Side-chain replacements in a minibinder against a Burkholderiales Hpt domain-containing protein

The surface that the binder covers on this Hpt domain-containing protein from Burkholderiales is formed mostly by helices, with a small contribution from a loop. It combines a hydrophobic patch with arginines, histidines, serines and a threonine. The target sequence, which may be one domain of the protein, is: MSVPSPTSPPTAQLDAEALARLRELDPKGENQLIDRVLRAFESSALRLLPQLEAARASGDRAGVRHVAHTLKSSSASIGALALSQHCAKVEGLIRENSSEDLQAPLSALVAELDAVRAAIRTMLEPR

The binder is a helical miniprotein of 70 residues, with the starting sequence: MSMEEKLKEVLKEKADYNDELDKIVKIAMSPKMEFEKAKELVIEYAKIAAKGEYVEEAVEEIKEIFEEFA

The predicted pose of the binder on its target:
């Protein structure tokens, strides 16, 4: 049991059931499937994050929705369920044509994305 | 066209095609992989790798390919 740290745990927890489902596709680990999937997500995130920040800065709501929609799907696939929920919220606000300021929802999304990337980095480290 | 070729065609158009994607398709098409597991693998990977505007279209086209060869 680890002691909880309320001040700022920057690491997300990936859903064990989602990861177990991926492991069942490669039960002996011969293809390193989990690692390949996590690296694919990291690659996608590296491409998408600058697009999100540019769209955010320019008020390009369609661009923000595009990134949120993509991340909603990819985060769910790796079990990053909190991130997927943040993405769905941002996408929903834009779909509802809400005039609500997106800055707080987007900041929460980016923070969770960073936490997910930290978890992936830990999982991909040798040892 | 073979199933592998059809899957690669969809992914080259609608995803960030790279060496990892090619390896995933080869893993899915391995004789050791059950048909439904291969379908699940390609779909989950497409959800991660697809360009955002094409996510749903890529997934649907992959499902259609698996239905054709089922």
């Amino acid at each position: 049991m680890s002691v909880p740290s309320p001040t700022s745990p920057p690491t997300a927890q990936l859903d064990a059931e989602a990861l177990a489902r991926l492991r069942e596709l490669d039960p002996k680990g011969e293809n390193q499937l989990i690692d390949r999937v996590l690296r694919a997500f990291e690659s996608s995130a590296l491409r998408l994050l600058p697009q999100l920040e540019a769209a955010r800065a320019s008020g390009d709501r369609a661009g923000v929705r595009h990134v949120a929609h993509t991340l909603k799907s990819s985060s769910a696939s790796i079990g990053a369920l909190a991130l997927s929920q943040h993405c769905a919220k941002v996408e929903g606000l834009i779909r509802e044509n809400s005039s609500e300021d997106l800055q707080a929802p987007l900041s929460a999304l980016v923070a969770e994305l960073d936490a997910v990337r930290a978890a992936i980095r830990t999982m991909l480290e040798p040892r | 066209m073979s199933m592998e070729e059809k899957l690669k065609e969809v992914l080259k158009e609608k995803a960030d095609y790279n060496d990892e994607l090619d390896k995933i398709v080869k893993i899915a098409m391995s004789p050791k992989m059950e048909f439904e597991k291969a379908k699940e693998l390609v779909i989950e990977y497409a959800k991660i790798a697809a360009k955002g505007e094409y996510v749903e279209e890529a997934v649907e086209e992959i499902k259609e390919i698996f239905e054709e060869f089922a």

All structures and changes in binding described here are computed from modelled interfaces, and none is measured. Each variant is made from and compared with the parent sequence, meaning the best design up to that point. Replacements are always in the binder, and target residues are identified as such.

The first variant combines D16N and E53P. D16, in a loop, lies against target R47 and forms a salt bridge with it, while E53, near the start of helix 4, rests on target H66. The pair is predicted to bind better, and both replacements enter the parent sequence. N16 still touches target R47 without the salt bridge, and P53 stays on target H66. Elsewhere, binder K37 gains a hydrogen bond to the backbone of target E24, and binder Y45 meets target V37. Proline often suits the first turn of a helix and may steady this one, but the effects of the two replacements cannot be separated.

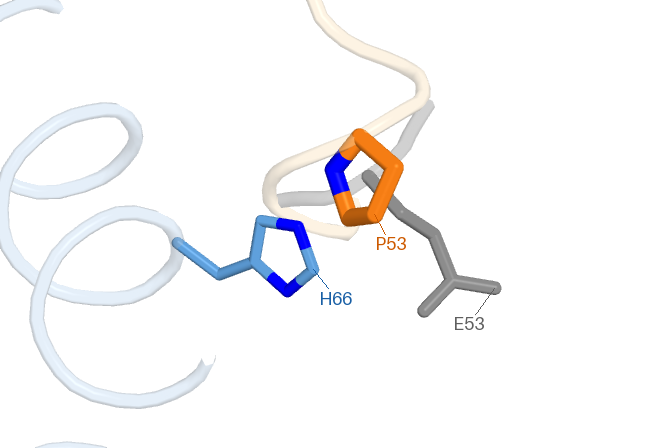
E53P beside target H66, with the old side chain in gray, the new one in orange and the target in blue. Each close-up shows one of several predicted models, with close polar atoms joined by dashes; the description keeps to bonds found in a majority of the models.

K32M and K47H are made together. The loop residue K32 only grazes target E30, whereas K47, in helix 3, lies against target S73 and makes a backbone hydrogen bond with it. Predicted binding is far worse, and neither replacement is kept. The binder can no longer be placed reliably, so its new contacts are unknown. Position 47 is the likelier cause given its closer contact, although this variant alone cannot establish that.

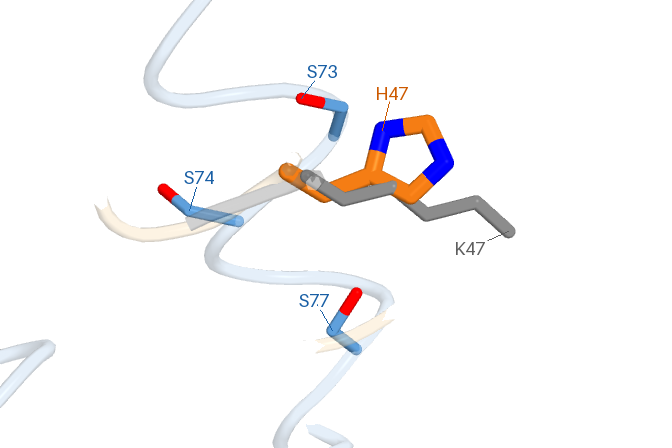
K47H with target S73, S74 and S77.

E56Y replaces a helix 4 glutamate that is hydrogen bonded to target H69. This variant is predicted to bind worse, so E56 stays. The tyrosine leans on the histidine without making the hydrogen bond, which suggests that a polar partner is worth more here than an aromatic surface.

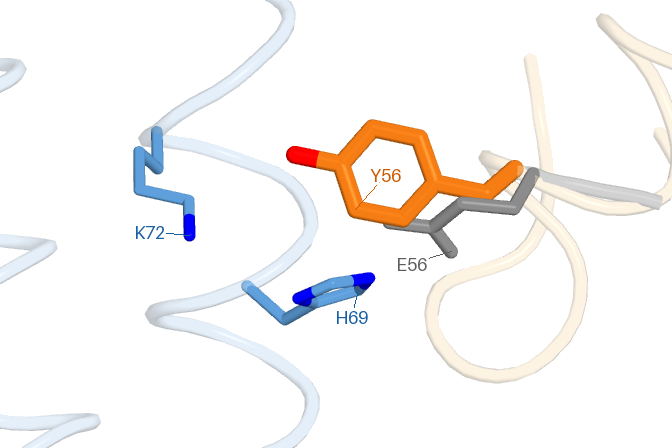
E56Y with target H69 and K72.

K47A, made alone, shortens the lysine that lies against target S73. The variant is predicted to bind far worse and is set aside. The model gives no dependable arrangement of the complex. Alanine retains the backbone atoms needed for a hydrogen bond, so the loss probably reflects something the lysine side chain supplies in this parent sequence, such as reach or positive charge. The variant containing histidine at this position fits the same reading.

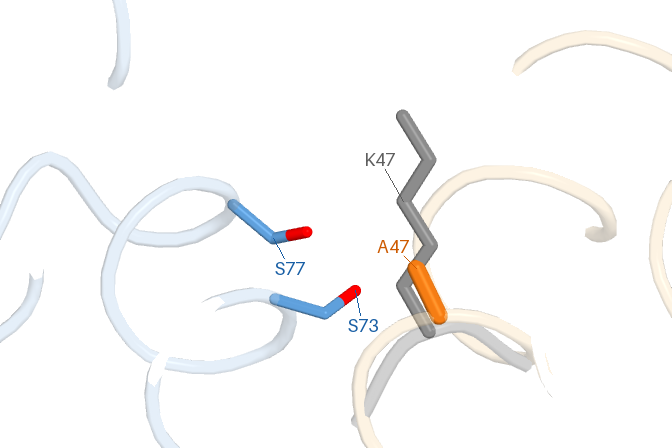
K47A with target S73 and S77.

L41A trims a helix 3 leucine that contacts target L25 and L33. Predicted binding is about the same, and the parent sequence keeps leucine. The alanine makes only a glancing contact with target L25. The leucine's hydrophobic packing therefore appears dispensable, showing that a residue can sit in an interface without contributing much to it.

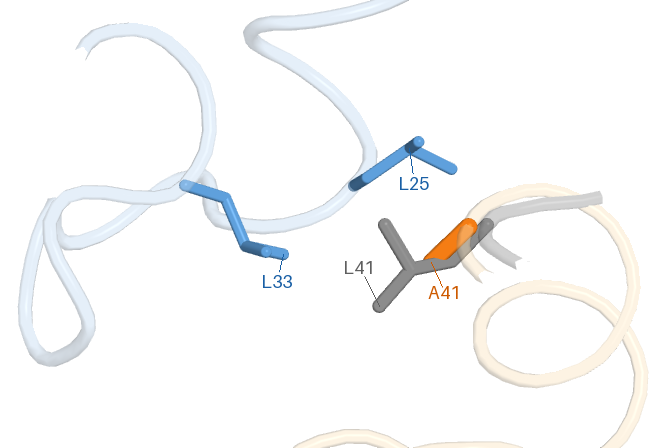
L41A with target L25 and L33.

M33F puts an aromatic ring in place of a loop methionine that just reaches target L25. There is essentially no change in predicted binding, and M33 is retained. The phenylalanine settles against target L33, but this contact seems to offer no net advantage.

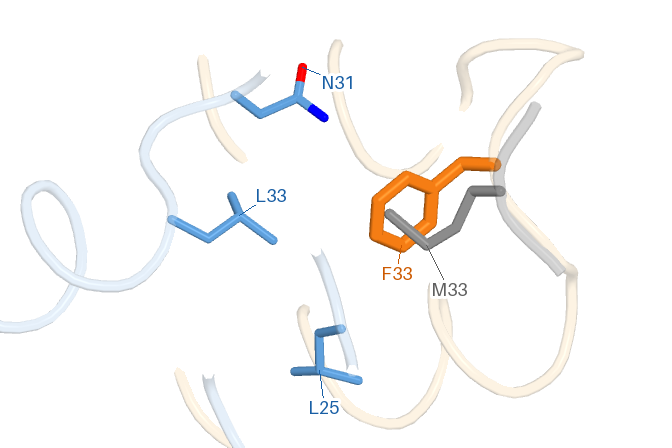
M33F with target L25, N31 and L33.

K23Q is paired with K37R. K23, in helix 2, holds its positive charge near that of target R36. K37, in helix 3, rests on target L25 and donates a hydrogen bond to the backbone of target E24. Together the replacements are predicted to make binding worse, and both lysines remain. Q23 removes the like-charge pairing and brushes target R36, while R37 reproduces the contacts of the lysine. These contacts do not explain the loss, and it cannot be assigned to either replacement.

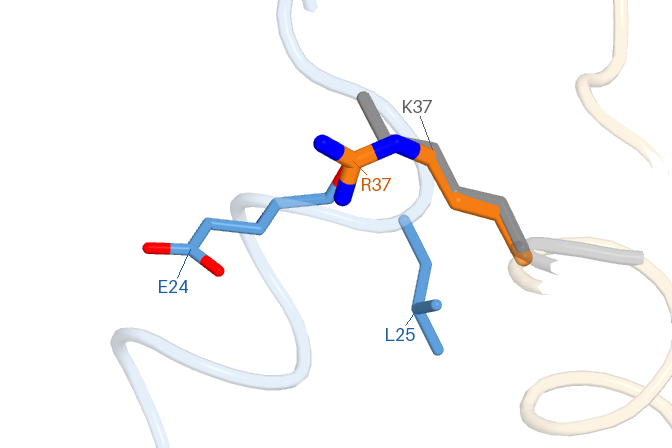
K37R with target E24 and L25.

I48L changes the branching of a helix 3 side chain that sits among target A40, F41, S74 and S77. The leucine variant is predicted to bind worse and is not carried forward. Its position on the target is uncertain. Since the two residues match in size and are similarly hydrophobic, the site probably favors the particular shape of isoleucine.

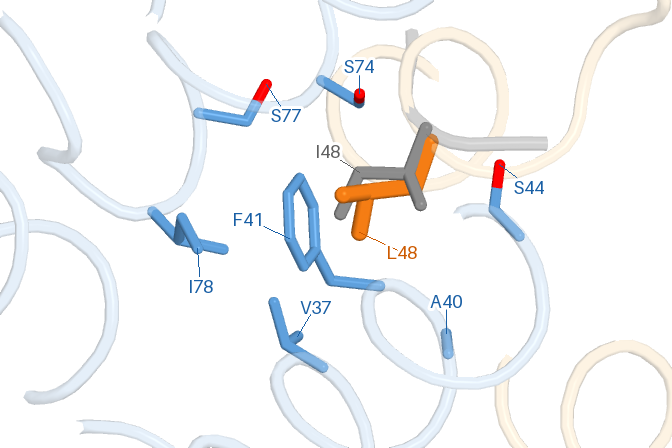
I48L with target V37, A40, F41, S44, S74, S77 and I78.

I48Q exchanges the same isoleucine, with its contacts to target A40, F41, S74 and S77, for a polar residue. Binding is predicted to be worse, leaving I48 in place. The glutamine touches target V37, A40, F41 and S74, and forms hydrogen bonds with target S77 and the backbone of target S74. Those bonds may not repay the cost of taking an amide out of water and into a partly hydrophobic site. Like leucine, glutamine also lacks isoleucine's branch next to the backbone.

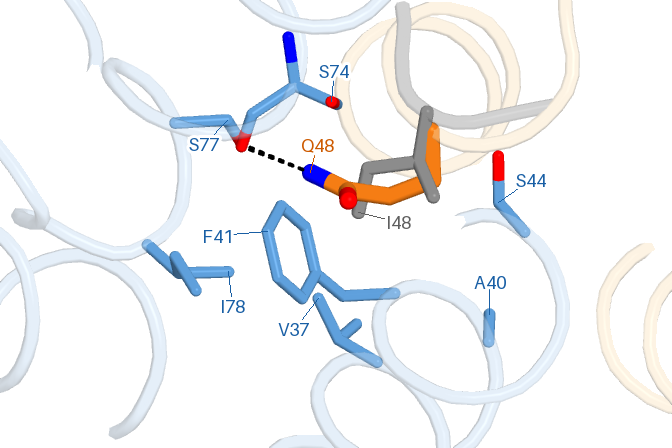
I48Q with target V37, A40, F41, S44, S74, S77 and I78.

V55I adds one carbon to a helix 4 valine that rests on target H69. The variant is predicted to bind better and becomes the parent sequence. I55 keeps the histidine contact and extends to target T70 and S73. It probably fills space that valine leaves open, while preserving the same branching near the backbone.

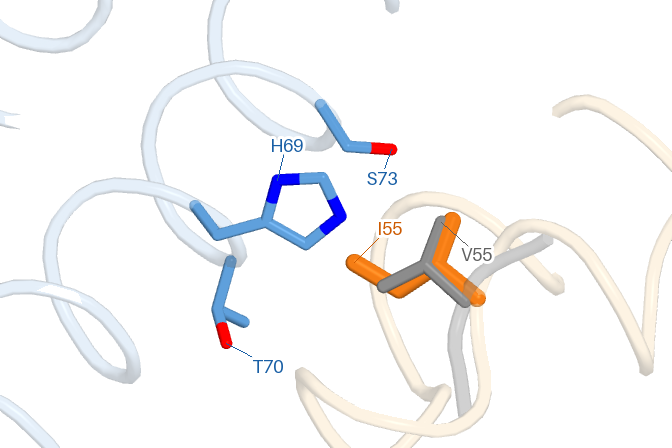
V55I with target H69, T70 and S73.

A49E introduces an acidic side chain in helix 3, where alanine has no consistent contact with the target. Predicted binding is better, and E49 is carried forward. The glutamate forms a salt bridge with target R47, the arginine that paired with binder D16 in the starting sequence. Binder Y45 also gains a hydrogen bond to the backbone of target V37, while binder I24 loses contact with target R36. The new charge pair is the most direct explanation, though these neighboring shifts may contribute.

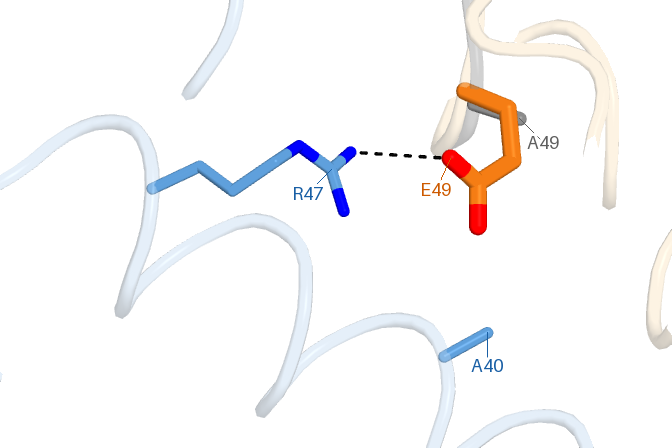
A49E with target A40 and R47.

N16Q lengthens the loop asparagine that lies against target R47. This variant is predicted to bind worse, and N16 is kept. Glutamine touches the same arginine, so the contacts leave the difference unexplained. The shorter side chain may simply suit the conformation of the loop.

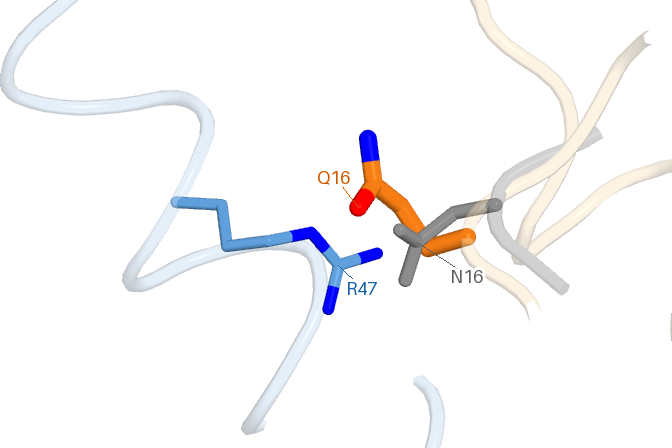
N16Q with target R47.

K51P replaces a lysine in the loop before helix 4 that makes marginal contact with target T70. Predicted binding hardly changes, and the parent sequence stays as it is. Proline touches the threonine just as lightly. The position appears to tolerate both the loss of charge and a more restricted backbone.

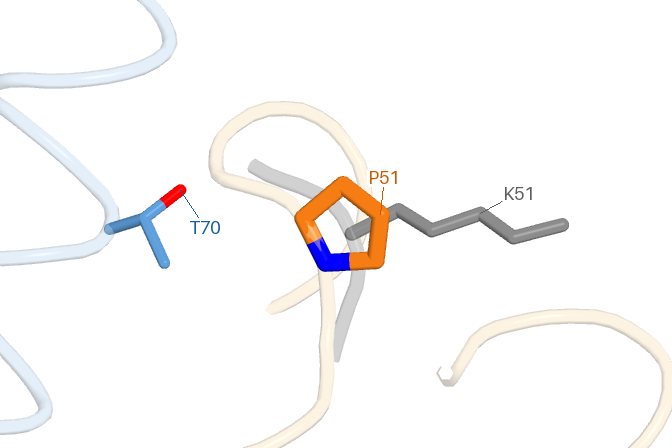
K51P with target T70.

E44I substitutes a hydrophobic residue for the helix 3 glutamate that is hydrogen bonded to target S77. The variant is predicted to bind far better, and I44 joins the parent sequence. The isoleucine gives up that bond and sits against target V37. Other contacts also disappear: binder L41 leaves target L25, binder Y45 no longer packs against target R36, and binder K47 loses its backbone hydrogen bond with target S73. A likely reason for the gain is that burying a carboxylate beside the hydrophobic patch costs more than its hydrogen bond returns, whereas isoleucine covers the patch without that penalty.

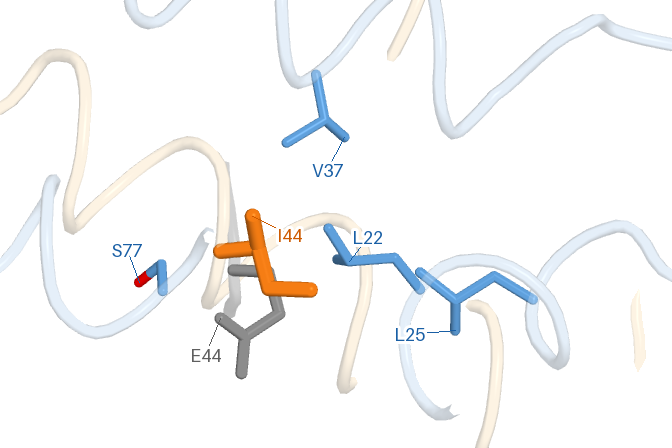
E44I with target L22, L25, V37 and S77.

E20F is combined with I48L. E20, in helix 2, lies along target R36 and forms a salt bridge with it. I48 now contacts target A40 and S74 and makes a backbone hydrogen bond with target S44. The combination is predicted to bind far worse and is dropped. No reliable binding geometry emerges. I48L alone is unfavorable in an earlier parent sequence, and removing the salt bridge plausibly adds to the loss, but E20F is not tested alone.

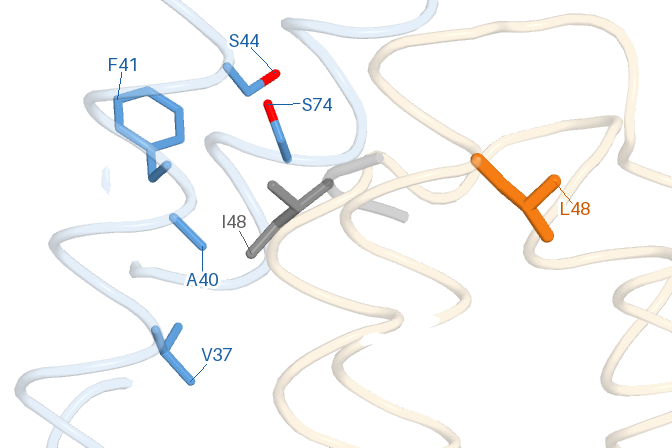
I48L with target V37, A40, F41, S44 and S74, shown with the variant superimposed on the pose of the parent sequence.

K63E reverses the charge of a helix 4 residue that has no persistent contact with the target. The variant is predicted to bind about as well as the parent sequence, which retains K63. The glutamate likewise finds no steady partner, as expected for a position outside the interface.

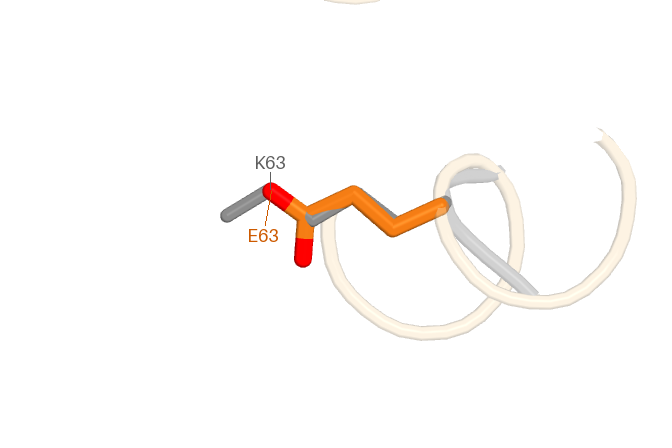
K63E, with no target residue near enough to be drawn.

The best design overall carries D16N, E44I, A49E, E53P and V55I. It is predicted to bind far better than the starting sequence, and its interface is modelled with confidence. Its sequence is: MSMEEKLKEVLKEKANYNDELDKIVKIAMSPKMEFEKAKELVIIYAKIEAKGPYIEEAVEEIKEIFEEFA

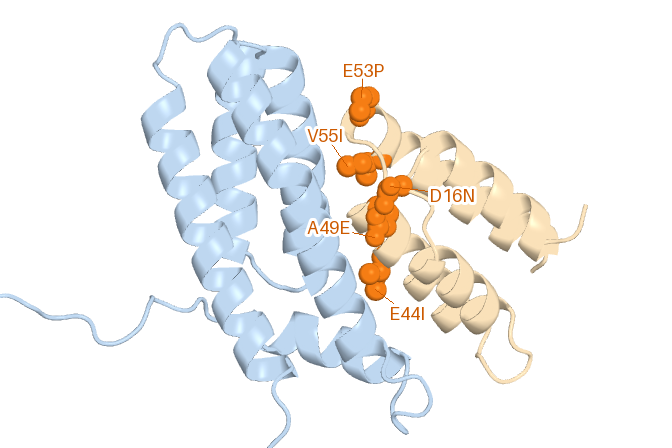
The final complex, with the target in pale blue, the binder in pale orange and the side chains that differ from the start as orange spheres.

The predictions favor a binder that presents closely fitting hydrophobic side chains at the center of this surface. Helix 3 supplies isoleucine at position 44, against target V37, and at position 48, against target A40 and S74. Beside them, binder Y45, which is never varied, contacts target V37 and A40 and forms hydrogen bonds with the target backbone. On helix 4, isoleucine is preferred to valine at position 55, where it spans target H69, T70 and S73.

Around this center, the predictions favor acidic partners for polar target residues: binder E49 for target R47, binder E56 for target H69 and, less certainly, binder E20 for target R36. Binder N16 and P53 are supported as a pair, with asparagine preferred to glutamine at position 16. Lysine is favored at position 47, although it is tested only before E44I alters its contacts.

The changes to avoid, on the same predicted evidence, are a return to glutamate at binder position 44, leucine or glutamine at 48, alanine and probably histidine at 47, tyrosine at 56, and K23Q together with K37R. The replacements tried at positions 33, 41, 51 and 63 make little difference. At the center of the site, shape and hydrophobic character appear to matter more for predicted binding than additional hydrogen bonds.